# Side-chain changes in a nanobody against a PqqD family protein

The target is a PqqD family protein from unclassified Caldilineaceae, possibly a single domain of it.

Target sequence: MASKPKIHLATRVQQSPNPIATSPVDEDLMMFSQERNSYFALKGPARAIWERIAQPIVVEQLCEELTAEFDDVDIDECQRDVIAFLTELQDEGLIRLID

Starting nanobody, numbered sequentially along the chain: QVQLVESGGGSVQAGGSLRLSCAASGSTDEVAVFGWFRQAPGKEREGVAALVNFFGSTYYANSVKGRFTVSLDNAKNTVYLQMNSLKPEDTALYYCAASDSFLVNPFDPEQYEYWGQGTQVTVSA

Backbone model:
């Protein structure tokens, strides 16, 4: 297993094509982690990210769209947080990087 | 390593308010989620509220929605639980918890790595 490519502002990301167990509950999206054998929840900005990456999108553009959708979000803080979140999704095999 | 210390518990009459604090120290930059849990005598520990340190997303148990508010002061590394319109059923030992992962079920205590000692909240009729 080679080290995973790092995610940065120019990286294009998309949901992994592999089937994923998900369950919408009100405003929450519950998703299953096979590695931890447990469900986790996505709400608000985290759910918005997941939905927006159903199609390929560049990280920088994703952050611009999030700052337009959610109030009082600093772009630099958004970029840092989004990269950290996407990196965790990558570690779970839930997203892929697109050339 | 993260240490969590709760404070602000006490006794109050029904309809009253209390504000709990959870001071975090140590490797707090790595904390992704803060959770508040409670345990009444003879009952299992249950999730009350959680805050994801990612755009400030919050979660609330149905029994406390509209009455409790969780918030974070990043400058003080302190998480608050504002509890309004308290009921006798809210009587419990309240715990602060933290996780390094954004990918948690916020009400599953087994998914939190760090825990405080708890602070008692007692609501009299």
């Amino acid at each position: 297993m080679a080290s995973k490519p790092k995610i940065h502002l120019a990286t294009r990301v998309q949901q992994s094509p592999n089937p994923i167990a998900t369950s919408p509950v009100d405003e929450d999206l519950m998703m299953f982690s096979q590695e931890r054998n447990s469900y986790f929840a996505l709400k608000g900005p985290a759910r918005a990210i997941w939905e927006r990456i159903a199609q390929p999108i560049v990280v920088e553009q994703l952050c611009e769209e999030l700052t337009a959708e959610f109030d009082d979000v600093d772009i630099d803080e958004c970029q840092r947080d989004v990269i950290a979140f996407l990196t965790e999704l990558q570690d779970e095999g839930l997203i892929r990087l697109i050339d | 390593q993260v240490q969590l210390v709760e404070s602000g518990g006490g006794s109050v009459q029904a309809g009253g308010s209390l504000r709990l604090s959870c001071a975090a120290s140590g490797s707090t930059d790595e904390v992704a989620v803060f959770g508040w849990f409670r345990q009444a005598p003879g009952k299992e520990r249950e999730g009350v509220a959680a805050l994801v340190n990612f755009f400030g997303s919050t979660y609330y148990a149905n029994s406390v929605k509209g009455r409790f508010t969780v918030s974070l002061d990043n400058a003080k590394n302190t998480v608050y639980l504002q509890m309004n319109s308290l009921k006798p059923e809210d009587t419990a030992l309240y715990y602060c918890a933290a996780s390094d992962s954004f990918l948690v079920n916020p009400f599953d205590p087994e998914q939190y790595e760090y825990w405080g000692q708890g602070t008692q909240v007692t609501v009299s009729a």

Everything we say about binding comes from computed structures and outcomes, not from measurement.

## Arginine in place of Val104

With arginine at this position in the binder's CDR3, the modelled interface deteriorates sharply from the starting design, our baseline. Val104 makes a backbone-to-backbone hydrogen bond with Ala41, on a target strand, whereas arginine only grazes that residue. The binder's bond from Thr58 to target Lys43 also goes. The long, charged side chain probably keeps the two backbones from pairing.

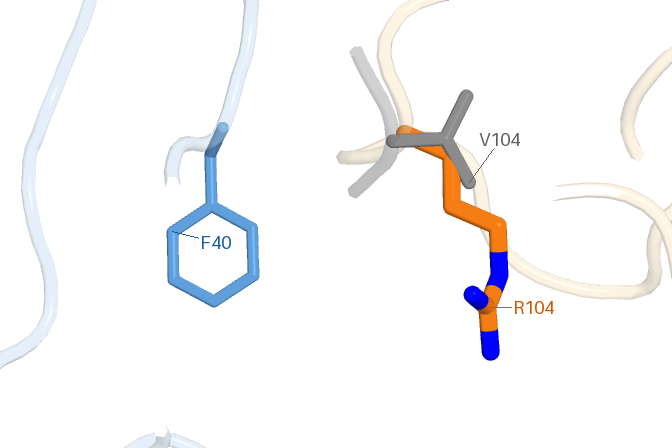
Arginine in place of Val104 near target Phe40, with the old side chain gray, the new one orange and target residues blue. Each close-up shows one of several predicted models, with close polar atoms joined by dashes; the discussion ignores those that don't recur across predictions.

## Serine in place of Tyr59, glycine in place of Phe102

Together, these changes in the binder's CDR2 and CDR3 bring a large predicted loss. Tyr59 lies against target Asp28, Ala41 and Lys43, and serine reaches only Lys43. Glycine keeps the backbone hydrogen bond to target Glu88 but gives up Phe102's packing against helical Ala84 and Phe85. Either missing ring could be responsible.

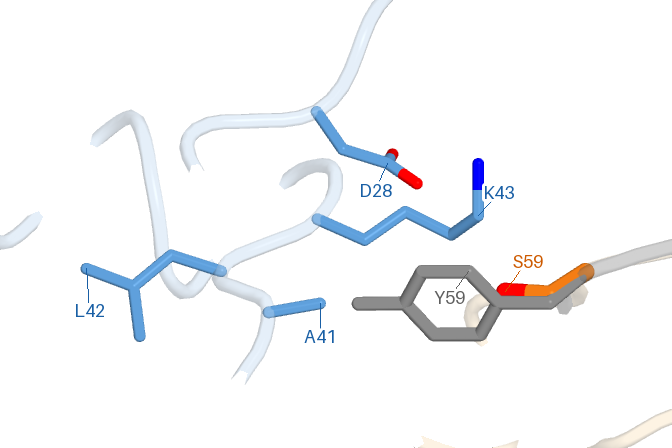
Serine in place of Tyr59, with target Asp28, Ala41, Leu42 and Lys43.

## Tryptophan in place of Phe54, leucine in place of Tyr59

This double CDR2 mutant scores far below the baseline, and its position on the target cannot be reliably modelled. The binder's Phe54 normally sits in a largely hydrophobic pocket formed by the target's helical Pro45, Ala46, Ile49, Asp81, Val82 and Phe85. Tryptophan may be too bulky there, though the leucine could also contribute.

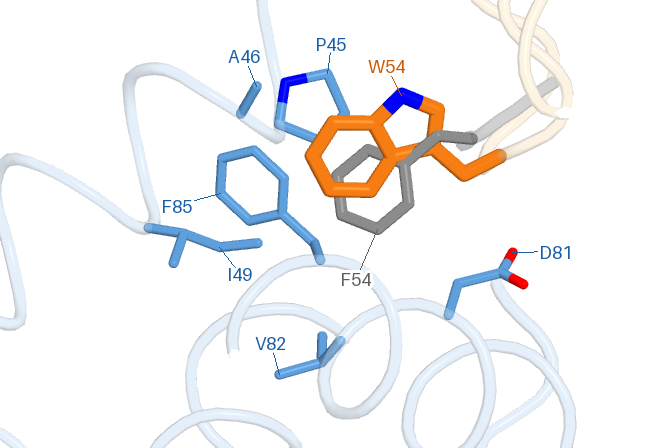
Tryptophan in place of Phe54, with target Pro45, Ala46, Ile49, Asp81, Val82 and Phe85.

## Aspartate in place of Leu103

Aspartate at this CDR3 position is predicted to weaken binding greatly, and again no dependable placement emerges. The binder's Leu103 nestles among target Phe40, Phe85, Glu88, Leu89 and Glu92. A negative charge is presumably unwelcome between hydrophobic side chains and glutamates.

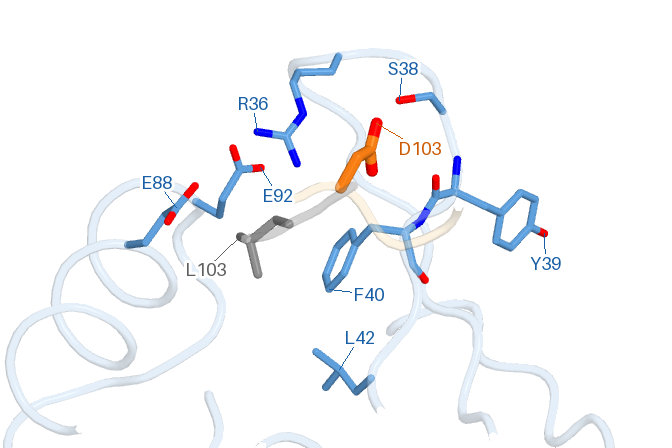
Aspartate in place of Leu103, overlaid on the baseline's pose, with target residues including Arg36, Phe40, Glu88 and Glu92.

## Tyrosine in place of Phe54, glutamine in place of Asn105

The pair is computed to be unfavorable. Of the target's pocket residues, tyrosine retains only Asp81, and the binder's neighboring Phe55 leaves target Leu66, Val73 and Cys78 for Ala46, Ile49 and Asp81. CDR3 position 105 stays peripheral with either amide. Although we cannot separate the changes, the rearrangement suggests that the pocket rejects the added hydroxyl.

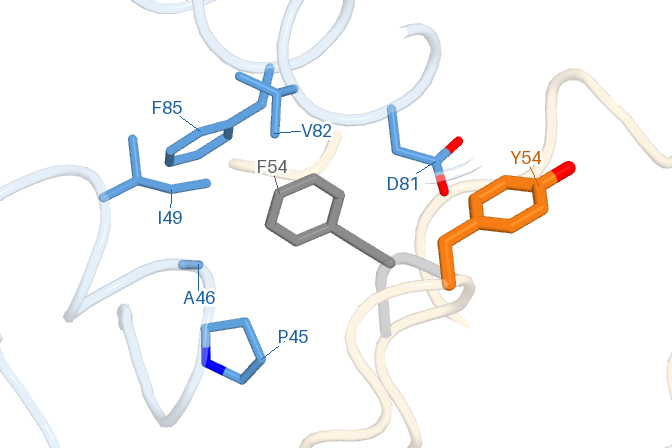
Tyrosine in place of Phe54, with target Pro45, Ala46, Ile49, Asp81, Val82 and Phe85.

## Threonine in place of Ser57

With threonine here in CDR2, the modelled interface improves, and this mutant becomes the baseline. The binder's Ser57 only brushes target Lys43, Gly44 and Pro45. Threonine rests against Lys43, plausibly through its extra methyl group, and the binder's Phe55 now reaches target Phe70.

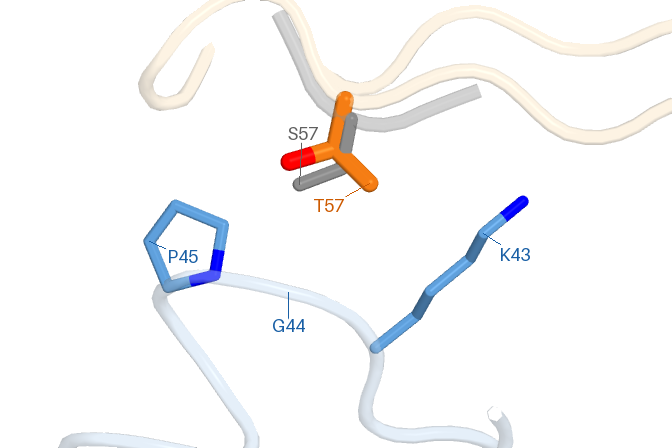
Threonine in place of Ser57, with target Lys43, Gly44 and Pro45.

## Arginine in place of Phe54, glutamate in place of Thr58

These CDR2 changes give a predicted loss. Arginine forms a salt bridge with target Asp81, but it abandons the hydrophobic pocket and comes near the like charge of target Arg80. The binder's Phe55 again slides toward the vacancy. Glutamate preserves Thr58's backbone bond to target Lys43. The salt bridge seems a poor exchange for the lost packing.

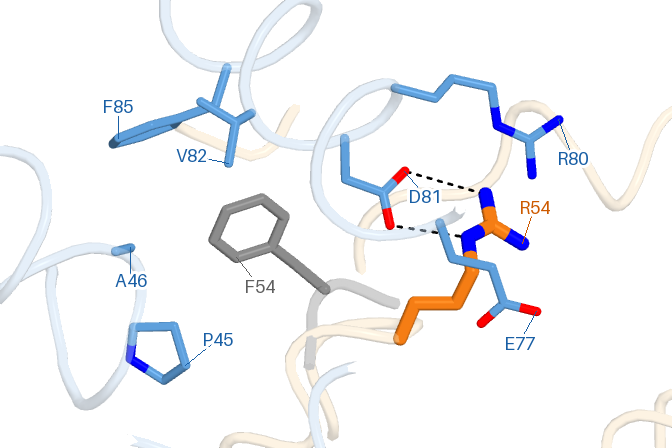
Arginine in place of Phe54, with target residues including Pro45, Glu77, Arg80, Asp81 and Phe85.

## Leucine in place of Phe54, serine in place of Glu110

This mutant scores above the baseline, so we carry both changes forward. Leucine keeps the pocket contacts except for target Val82, and the binder's Thr57 picks up target Pro45. Neither glutamate nor serine at CDR3 position 110 touches the target consistently. Leucine may fit more comfortably, but the contacts do not clearly explain the gain, and neither change is tested alone.

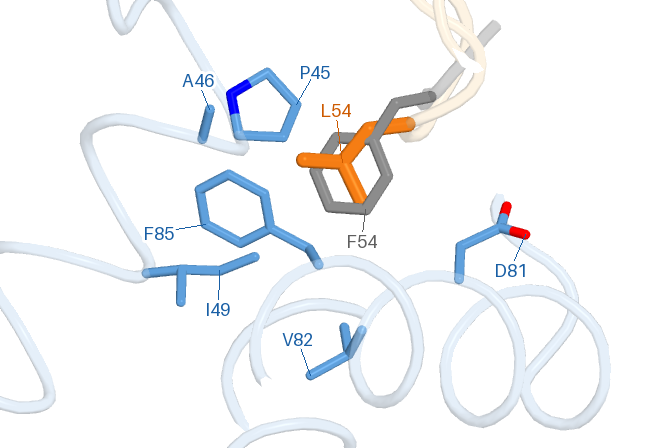
Leucine in place of Phe54, with target Pro45, Ala46, Ile49, Asp81, Val82 and Phe85.

## Glycine in place of Leu103

Removing this binder side chain is computed to be strongly unfavorable. Glycine makes a backbone hydrogen bond with target Ala41, but the packing against Phe40, Glu88, Leu89 and Glu92 disappears, as does the backbone bond to Arg36. Since aspartate also fares badly, we infer that this site needs hydrophobic bulk.

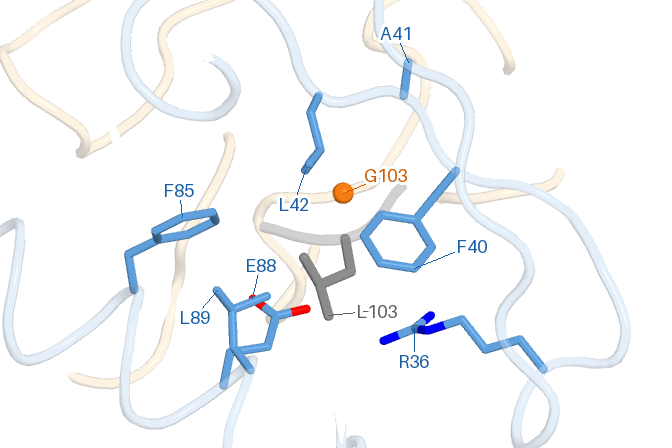
Glycine in place of Leu103, with target residues including Phe40, Ala41, Glu88 and Leu89.

## Leucine in place of Phe55, glutamine in place of Thr57

These CDR2 changes leave predicted binding about level, and we keep the baseline. Leucine holds Phe55's contacts with target Pro45, Phe70, Val73 and Cys78, loses Leu66 and adds a backbone bond to Asp81. Glutamine keeps target Pro45 but lets go of Lys43. An aliphatic side chain can apparently do much of the ring's work.

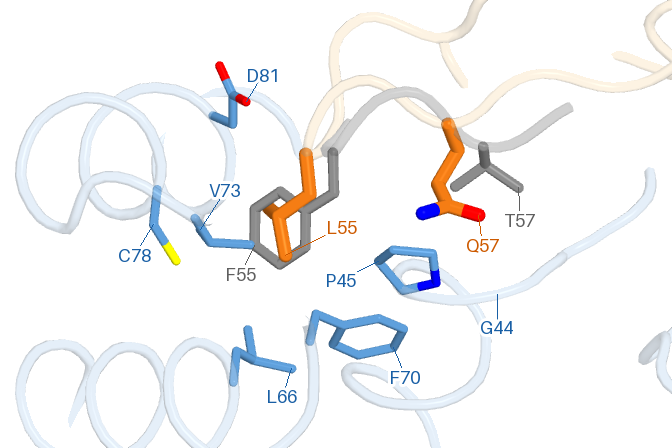
Leucine in place of Phe55 and glutamine in place of Thr57, with target residues including Pro45, Leu66, Phe70, Val73 and Cys78.

## Valine in place of Phe55, alanine in place of Asp100

Here the modelled interface deteriorates. Valine still meets target Pro45, Phe70 and Val73, but neither Leu66 nor Cys78. CDR3 position 100 only skims target Glu88 before and after, although the binder's Ser101 loses its bond to target Arg36. Valine may be too short, but an effect of the alanine remains possible.

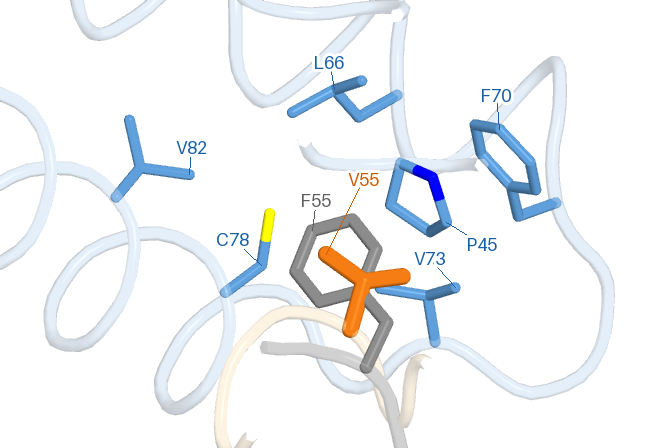
Valine in place of Phe55, with target Pro45, Leu66, Phe70, Val73, Cys78 and Val82.

## Lysine in place of Asn53, phenylalanine in place of Ser101

This combination is predicted to weaken binding. In the binder's CDR3, Ser101 hydrogen-bonds to target Arg36 and Glu88, whereas phenylalanine merely leans on Glu88. In CDR2, lysine engages target Asp81 no more than asparagine does. The missing hydroxyl between charged partners is a plausible cause.

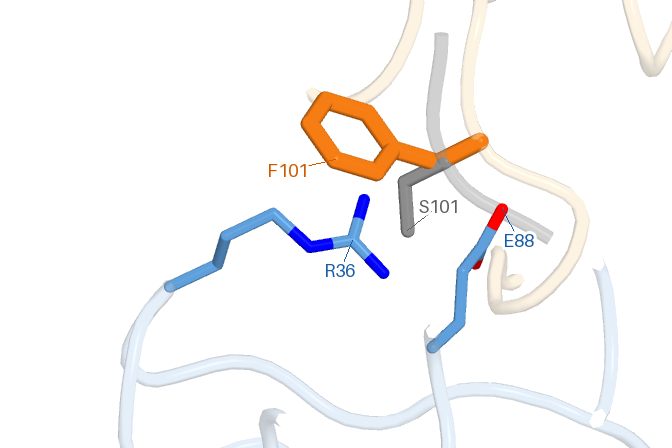
Phenylalanine in place of Ser101, with target Arg36 and Glu88.

## Serine in place of Thr57, isoleucine in place of Val104

The result is a predicted gain, and this mutant is our new baseline. Isoleucine preserves the backbone pairing with target Ala41, while the restored serine touches Pro45 but not Lys43. The binder's Phe55 gains packing and a backbone bond with target Asp81, and its Pro106 meets Lys43, though some contacts elsewhere lapse. Because threonine outscores serine earlier, isoleucine is the tempting explanation, but it is not isolated.

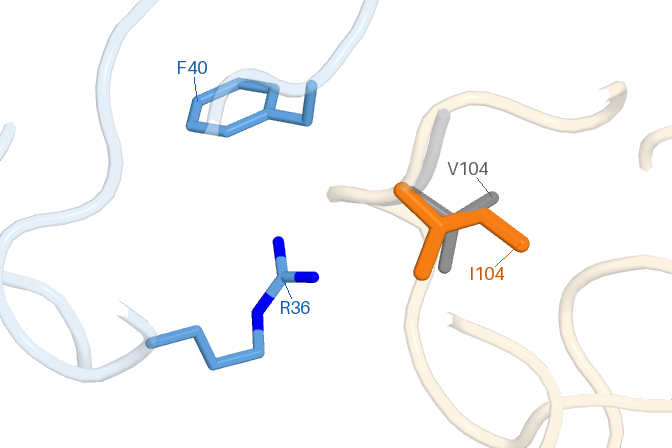
Isoleucine in place of Val104, with target Arg36 and Phe40.

## Methionine in place of Ser57, valine in place of Tyr59

With these CDR2 changes, the mutant scores below the baseline. Methionine spreads across target Lys43, Gly44 and Pro45. Valine still touches Lys43 but cannot make the hydrogen bond that Tyr59 now forms with its backbone, and the binder's Ile104 loses its pairing with target Ala41. The broader packing apparently does not compensate.

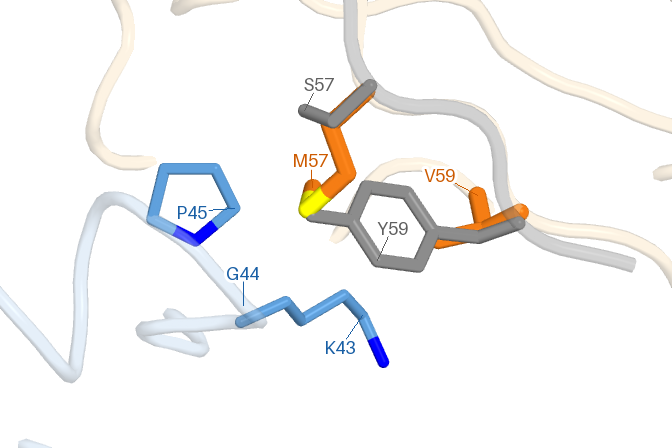
Methionine in place of Ser57 and valine in place of Tyr59, with target Lys43, Gly44 and Pro45.

## Glycine in place of Phe55, glutamate in place of Gln111

The predicted loss from this pair is large. The binder's Phe55 spans target Pro45, Leu66, Phe70, Val73, Cys78, Asp81 and Val82, while glycine keeps only a glancing contact with Pro45. In CDR3, glutamate trades Gln111's bond to the backbone of target Tyr39 for a salt bridge with Arg36. The emptied hydrophobic patch probably dominates.

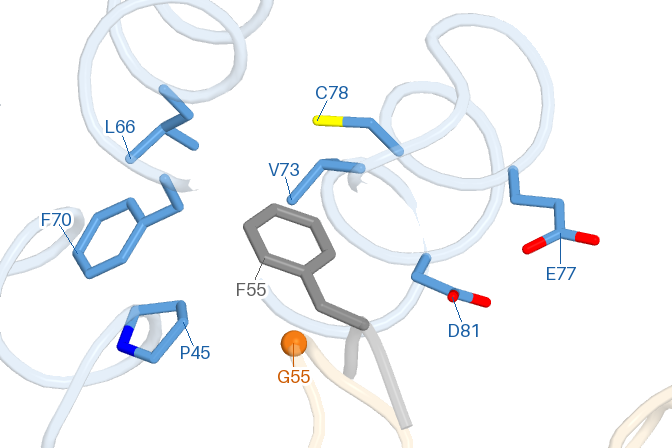
Glycine in place of Phe55, with target residues including Pro45, Leu66, Phe70, Val73 and Cys78.

## Alanine in place of Leu54

Alanine here makes the modelled interface deteriorate severely, and the binder shifts on the target. Of Leu54's target partners, only Asp81 remains. The binder's Phe55 moves onto target Ala46, Ile49 and Phe85, deserting Leu66, Phe70 and Val73. We infer that filling the pocket from position 54 also keeps Phe55 on its own patch.

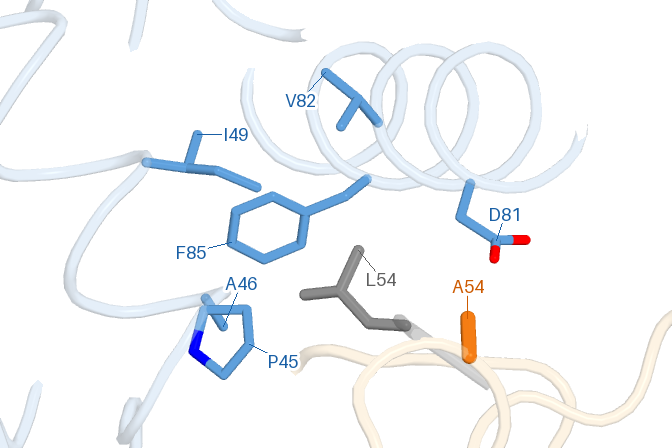
Alanine in place of Leu54, with target Pro45, Ala46, Ile49, Asp81, Val82 and Phe85.

## Tyrosine in place of Phe55, tryptophan in place of Gln111

These binder changes are computed to be highly unfavorable. Tyrosine hydrogen-bonds to the backbone of target Cys78 but loses Leu66, Phe70, Asp81 and Val82. Tryptophan lies against target Arg36 and Phe40, without glutamine's bond to Tyr39. The hydroxyl may keep the ring from settling into its patch, though either change could be costly.

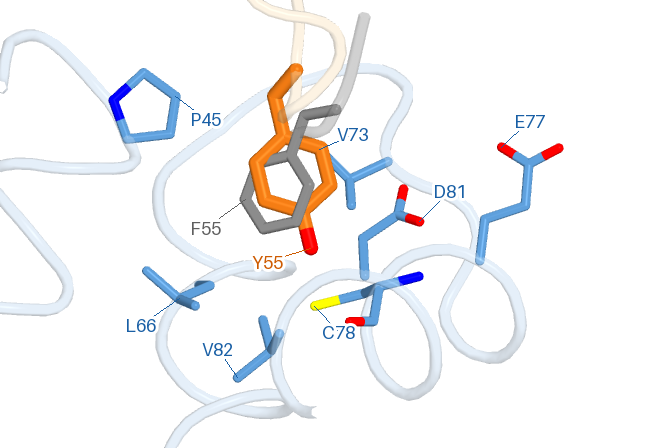
Tyrosine in place of Phe55, with target residues including Pro45, Leu66, Val73, Cys78 and Val82.

## Glycine in place of Phe55, aspartate in place of Asn105

This mutant falls far below the baseline in predicted binding. Glycine again vacates the patch, and the binder's Leu54 and Ser57 lose target Pro45. Aspartate retains only a faint contact with target Tyr39, from an already marginal position. A similar outcome with a different partner change strengthens the case against glycine.

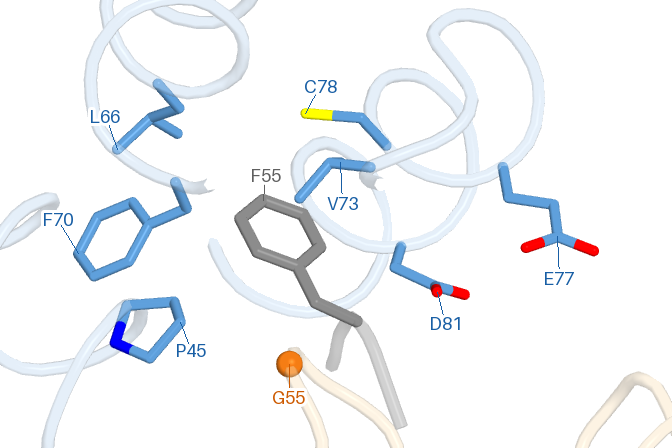
Glycine in place of Phe55, with target residues including Pro45, Leu66, Phe70, Val73 and Asp81.

## Aspartate in place of Tyr59

Aspartate at this binder position is predicted to weaken binding. It forms a salt bridge with target Lys43, but loses tyrosine's bond to that residue's backbone and sits close to target Asp28. The lost bond and the like-charge repulsion probably outweigh the attraction.

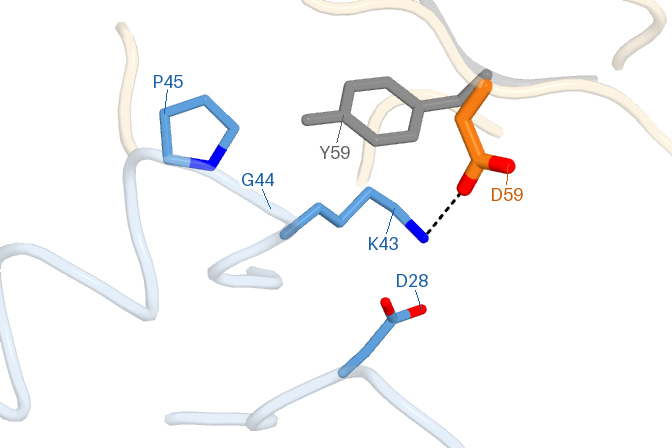
Aspartate in place of Tyr59, with target Asp28, Lys43, Gly44 and Pro45.

## What the predictions favor for this target

The best design carries leucine in place of Phe54, isoleucine in place of Val104 and serine in place of Glu110. It scores far above the start, with a confidently modelled interface.

Final sequence: QVQLVESGGGSVQAGGSLRLSCAASGSTDEVAVFGWFRQAPGKEREGVAALVNLFGSTYYANSVKGRFTVSLDNAKNTVYLQMNSLKPEDTALYYCAASDSFLINPFDPSQYEYWGQGTQVTVSA

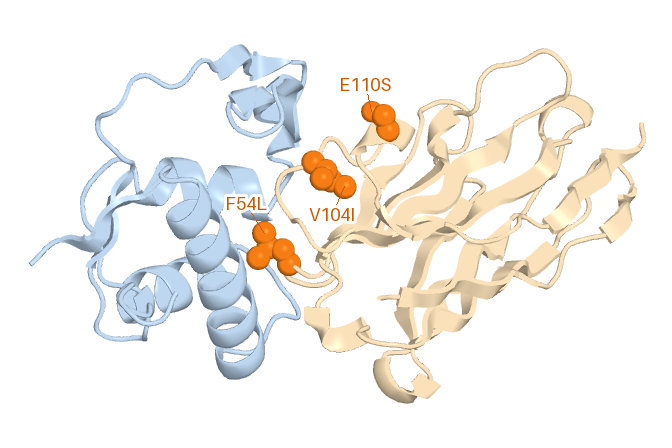
The final complex, with the target pale blue, the binder pale orange and side chains that differ from the start as orange spheres.

The predictions favor hydrophobic anchors of the appropriate size. Binder position 54 suits leucine or phenylalanine, in the pocket around target Ala46, Ile49 and Phe85. Position 55 suits phenylalanine, and perhaps leucine, against target Pro45, Phe70, Val73 and Cys78. Leu103 fills the site by target Phe40 and Leu89, with the binder's Phe102 alongside on target Ala84 and Phe85.

Around these anchors, the models favor isoleucine or valine at binder position 104, its backbone paired with target Ala41, and a small serine or threonine at 57. They also favor keeping the binder's Tyr59, Ser101 and Gln111, which hydrogen-bond to target Lys43, Glu88 and Tyr39 respectively, although the evidence for the last two comes only from double mutants.

The changes to avoid are those that hollow out an anchor, put a charge or hydroxyl into a hydrophobic site, or disturb the backbone pairing. In these predictions, no mutant that gains a salt bridge makes up for what it gives away.